The starting design is a 63-residue minibinder that lays two helices against the nucleotide-binding protein VSAL_I1728 of Aliivibrio salmonicida. All structures and changes in binding described here are computed, with none measured experimentally.

Target sequence: MPAFDIVSEVDNVELKNAVDNATRELATRFDFRGVDASFELKGENIKIKAEDDFQLTQLVDILRGNLAKRGVDARSMDVKDAVHSGKNFYQDIDFKQGIDPLISKKLVKEIKASKVKVQAAIQGEQLRITGKNRDDLQAAMAIVREGDFGQPFQFTNFRD

Starting binder sequence: MSRREELERLAKYFRRKLVEAGDDKRARAIADYMIFLIYDLLFEQARREKEEEERRERGEGSQ

Co-folded model of the target and the binder:
Amino acid sequence: MPAFDIVSEVDNVELKNAVDNATRELATRFDFRGVDASFELKGENIKIKAEDDFQLTQLVDILRGNLAKRGVDARSMDVKDAVHSGKNFYQDIDFKQGIDPLISKKLVKEIKASKVKVQAAIQGEQLRITGKNRDDLQAAMAIVREGDFGQPFQFTNFRD
Amino acid sequence: MSRREELERLAKYFRRKLVEAGDDKRARAIADYMIFLIYDLLFEQARREKEEEERRERGEGSQ
């Protein structure tokens, strides 16, 4: 029986490349000369540092542009509130790995409401979609791709 | 590299193009169409792999 998986994965190699490129871009910015600003990647967290809130928003913008160039969807970002500490402002950015459980339930609900003839099963941080034929599975993919769920999705593990 | 792996790599390539396209409707439409075709090929490849496995289990095709 035809099937595929829905996942939400962040490619850590591309994430690192995007952060490296963002750091290089920051180094060329005239408006950041003499400013204590940086991107620091640890695992799937980026800690950004600047001297005020506005500069933090500029760093996030630089990062978003470089993520897009590396194919990392910005919807995977969870930008935390800024924290003022000493002379600097800090902000953590976490990346969403795996499908959030509430979003998984919303996906199942939306697929069911669409009346596309597929079965959707939650399997940990991913979904398995099973259907009779390829046209039904492609229709389910369209529902997922066209919807607004708050995370990006990828389709993998194609089976018959 | 297997044919399935090649198709998966191509799908990844066009997913990257889709993210890069942003609000460019034409670029998005092209990437979407390519992704649709590649997924169709991945299902076809999965069907072929299943048929070959079933043939082997019956002892067919080895002579």

Helix 2 of the binder sets Y39, L42 and F43 against a hydrophobic patch formed by target F4, L137, M141, F155 and F158. Beside it, binder D40 and E44 form salt bridges with target R134, while binder A46, R47 and K50 follow the target's C-terminal tail. On helix 1, K12 and R16 pair with target D11 and E14, R15 touches target Q154, and V19 rests by the loop containing target G71.

The first variant, V19→G, removes a side chain that contacts target A68, G71 and D73. The mutation is computed to be unfavorable, and the starting design remains the incumbent, the best design so far. No reliable pose emerges, but glycine probably both gives up packing and loosens helix 1.

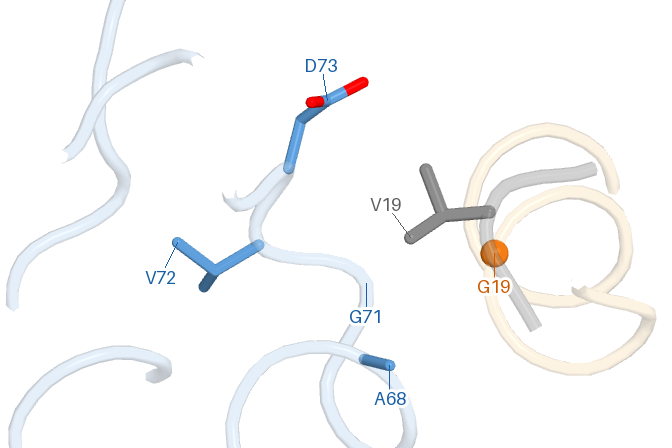
V19→G beside target A68, G71 and D73, with the old side chain in gray, the new residue in orange and target residues in blue. Each close-up shows one of several predicted models, with close polar atoms joined by dashes; a bond that most other predictions lack is treated as absent in the text.

A46→Y places an aromatic ring where a helix 2 methyl group meets target R159. It is computed to be strongly unfavorable. The binder cannot be placed with confidence; one plausible reason is that the helix runs too close to the target's tail to admit a tyrosine.

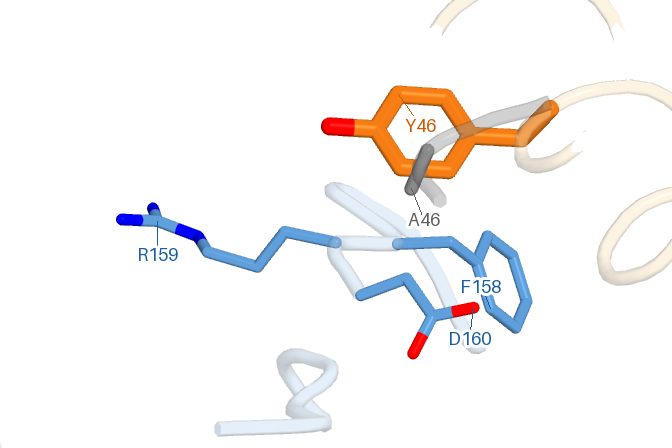
A46→Y with target F158, R159 and D160.

V19→Y enlarges the valine lying against target A68, G71 and D73. The computed effect is unfavorable, and the resulting pose is uncertain. Taken with the glycine variant, this suggests a shallow site that rewards some packing but has little room for a ring.

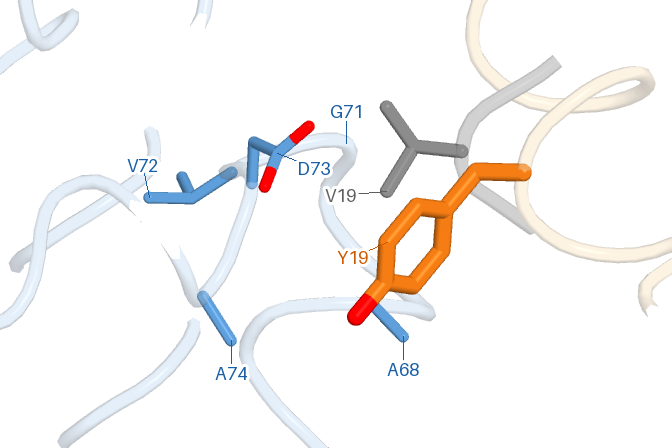
V19→Y near target A68 and G71 through A74.

In F43→W, a larger ring system replaces the phenylalanine seated among target F4, R134, L137, M141 and F158. This is computed to be unfavorable. The tryptophan keeps those neighbors, adds target Q138 and hydrogen-bonds to the backbone of target A3 and R159, while binder R47 pairs with target D160. However, binder F36 loses its backbone hydrogen bond to target Q138, and binder D40 its salt bridge to target R134. The extra bulk may shift the helix.

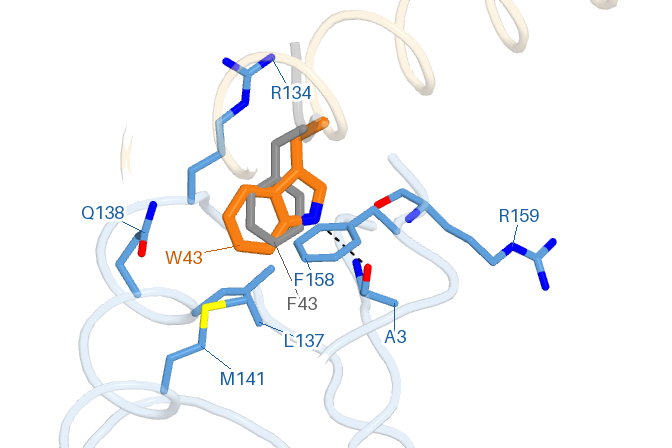
F43→W among target A3, R134, L137, Q138, M141, F158 and R159.

V19→H offers a polar ring to target A68, G71 and D73 in place of valine. The variant is computed to be unfavorable and yields no trustworthy pose. A compact, nonpolar side chain appears to suit this spot better than any replacement tried.

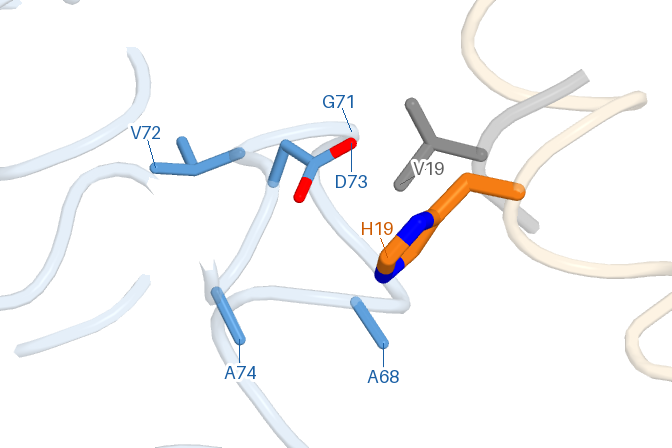
V19→H alongside target A68, G71, V72 and D73.

D40→S removes a helix 2 carboxylate that pairs with target R134. The change is computed to be about neutral and is not kept. Serine hydrogen-bonds to the same arginine through both backbone and side chain, and binder K50 gains a salt bridge to target D160. These contacts may compensate for the lost charge pair.

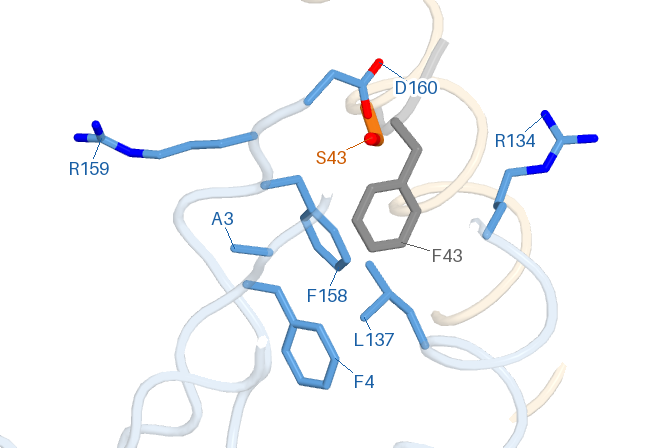
D40→S with target R134 and Q138.

I35→T makes a helix 2 residue with no persistent target contact smaller and more polar. Computed to be favorable, it becomes the incumbent. The threonine has no persistent partner on the target either, so the contacts do not explain the gain.

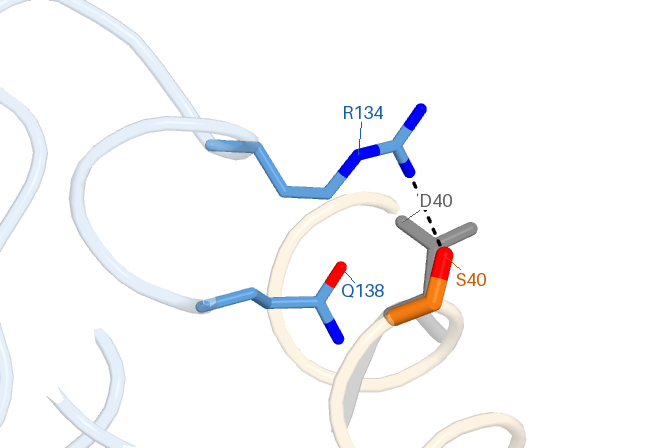
I35→T shown with target R145.

On this background, F36→H alters a binder residue that leans on target Q138 and hydrogen-bonds to it through the backbone. The mutation is computed to be unfavorable. Histidine retains both interactions and adds a side-chain hydrogen bond to the glutamine, but the salt bridges from binder R16 to target E14 and binder D40 to target R134 disappear. The added bond may not repay the cost of shielding a more polar ring from water.

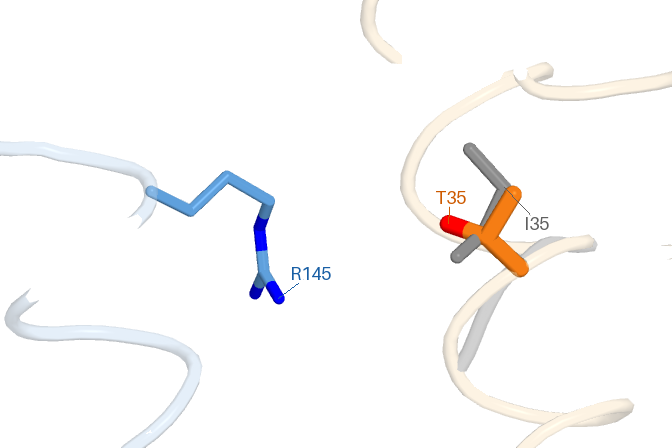
F36→H next to target Q138.

F43→W is next made in the T35 incumbent, where the phenylalanine still contacts target F4, R134, L137, M141 and F158. Here too it is computed to be unfavorable. Tryptophan reaches target Q138 and bonds to the backbone of target A3, while binder F36 and D40 lose the same bonds as with the earlier tryptophan. The repetition supports the inference that the indole is oversized.

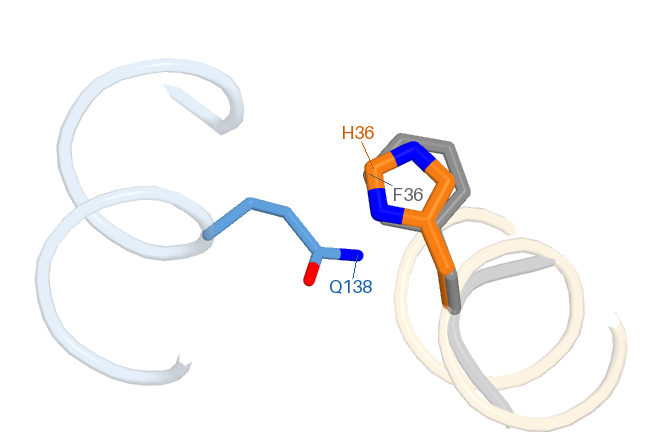
F43→W in the T35 background, with target A3, F4, R134, Q138, M141 and F158.

F43→L puts a smaller, aliphatic side chain into that same hydrophobic site. This mutation is computed to be favorable and is carried forward with T35. Leucine gives up target F4 but keeps target R134, L137, M141 and F158. Binder Y39 gains a hydrogen bond to the backbone of target F155, and binder D40 one to target Q138, while binder F36 trades its bond to that glutamine for packing on target R145. A trimmer hydrophobic group probably lets helix 2 settle more comfortably.

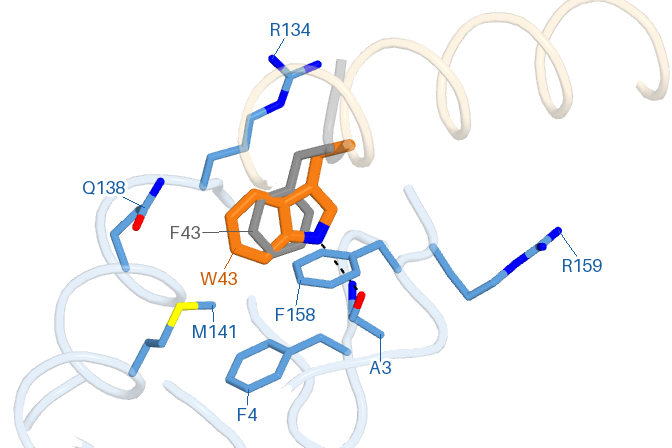
F43→L amid target F4, R134, L137, M141 and F158.

Y39→F deletes the hydroxyl from a binder tyrosine that lies on target M141, F155 and F158 and bonds to the F155 backbone. The computed result is essentially unchanged, so the incumbent stands. The ring keeps its packing without that bond. Binder F36 regains its backbone bond to target Q138, while binder D32 loses a salt bridge to target R145. In this background the ring seems to matter more than the hydroxyl.

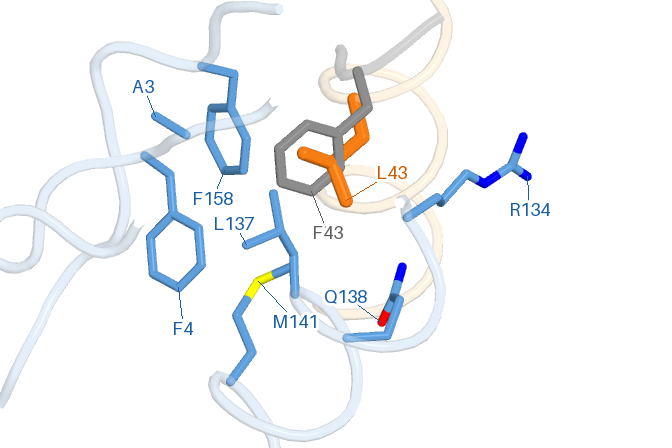
Y39→F with target Q138, M141, Q154, F155 and F158.

On helix 1, R15→H exchanges the long, charged side chain touching target Q154 for a short, mostly neutral ring. It is computed to be strongly favorable and joins T35 and L43 in the incumbent. Histidine still touches Q154, and the changes lie elsewhere. Binder L18 now rests against target R145, binder T35 hydrogen-bonds to it, and binder Y39 bonds to it in place of the target F155 backbone. Binder F36 recovers its bond to target Q138, although binder L43 leaves target M141. Removing a positive charge may allow both helices to close around R145.

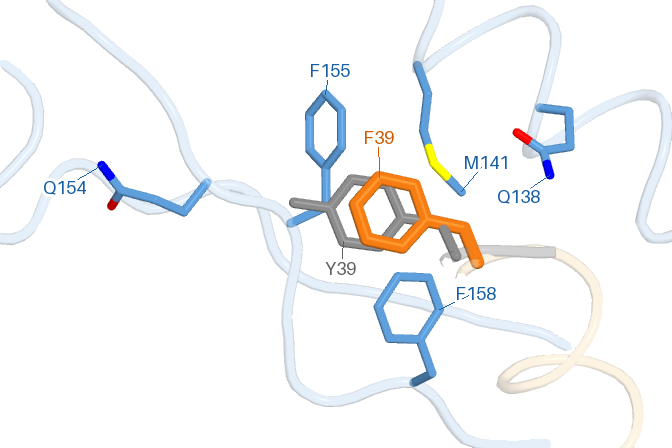
R15→H near target R145, F153 and Q154.

E44→D shortens a binder side chain that both lies against target R134 and forms a salt bridge with it. The effect is computed to be roughly neutral, and glutamate stays. Aspartate preserves both interactions, perhaps because the flexible arginine can reach a carboxylate at either length.

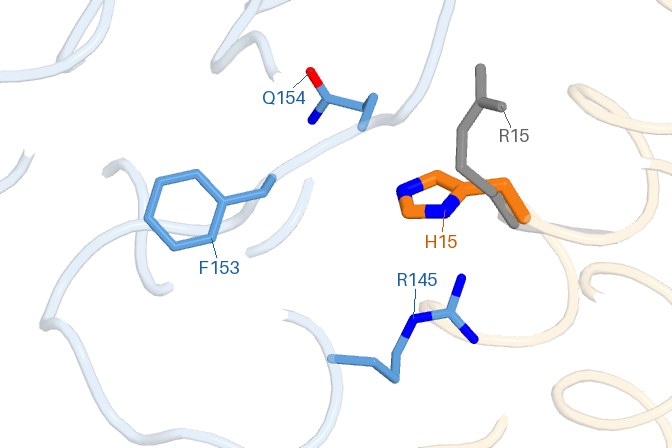
E44→D beside target R134.

D32→W replaces the helix 2 aspartate paired with target R145 by a large, uncharged ring system. The variant is computed to be strongly unfavorable. Its pose is too uncertain for new contacts to be read. Loss of the charge pair, crowding around the arginine, or both could be responsible.

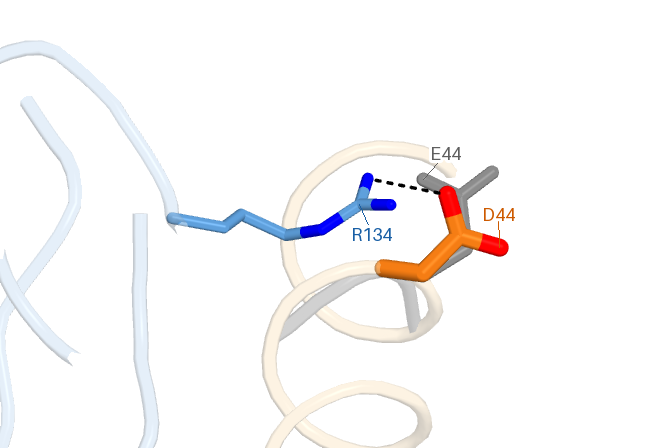
D32→W with the old binder laid onto the new pose, showing target I99, D100, P101, S104, I122, G124 and E125.

Y39→F is now made in the H15 incumbent, where the tyrosine covers target M141, F155 and F158 and hydrogen-bonds to target R145. This time it is computed to be strongly unfavorable. The ring's packing survives, but the bond to the arginine is gone. Helix 1 contacts also shift, with binder H15 leaving target Q154 and binder R16 losing a bond to the backbone of target K69. The hydroxyl, dispensable earlier, appears to matter once it belongs to the network around R145.

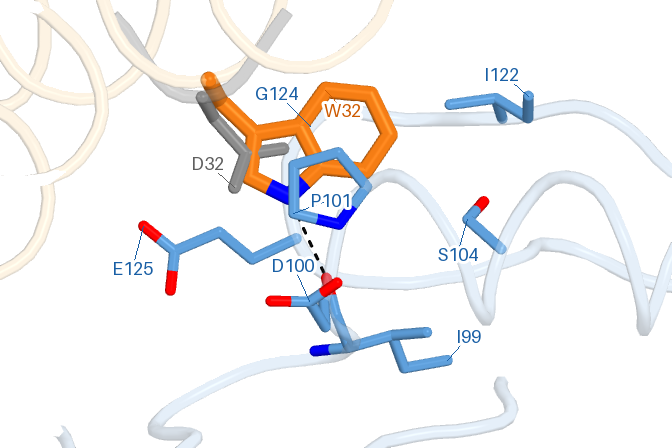
Y39→F in the H15 background, with target Q138, M141, R145, F155 and F158.



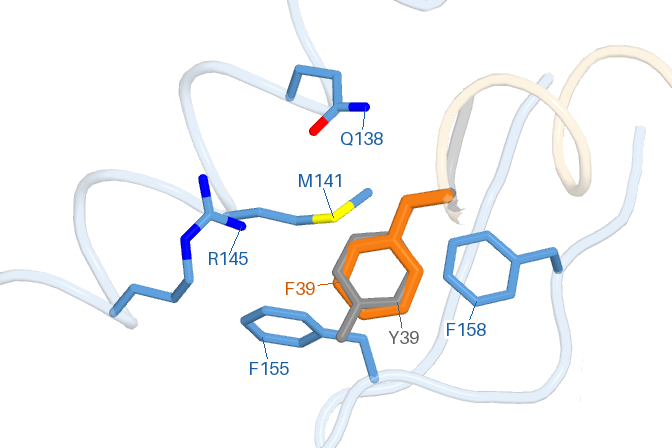
The best design overall is R15→H + I35→T + F43→L, which is computed to be strongly favorable relative to the start and has a confidently predicted interface.

Final binder sequence: MSRREELERLAKYFHRKLVEAGDDKRARAIADYMTFLIYDLLLEQARREKEEEERRERGEGSQ

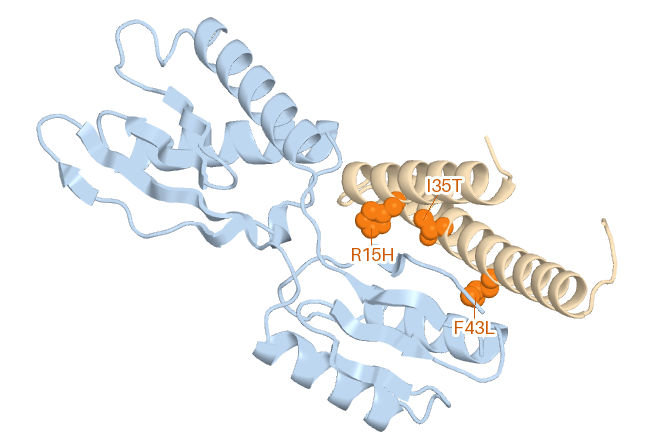
The whole final complex, with the target in pale blue, the binder in pale orange and side chains that differ from the start as orange spheres.

The predictions favor a binder that covers the target's hydrophobic patch at L137, M141, F155 and F158 while engaging the arginines beside it. For the patch, they prefer tyrosine at binder position 39, a nonpolar ring at 36 and a medium-sized hydrophobic residue such as leucine at 43, supported by L42. Target R145 is best served by binder D32, the hydroxyls of T35 and Y39, and packing from L18 and F36, with histidine preferred to arginine at binder position 15. Target R134 is more permissive, accepting either acid at binder position 44 and serine or aspartate at 40. At the edges of the interface, compact binder residues are favored: valine at 19 and alanine at 46. The predictions argue against glycine or rings at 19, bulky aromatics at 32 or 46, histidine at 36, tryptophan or serine at 43, and removal of the Y39 hydroxyl once it bonds to target R145.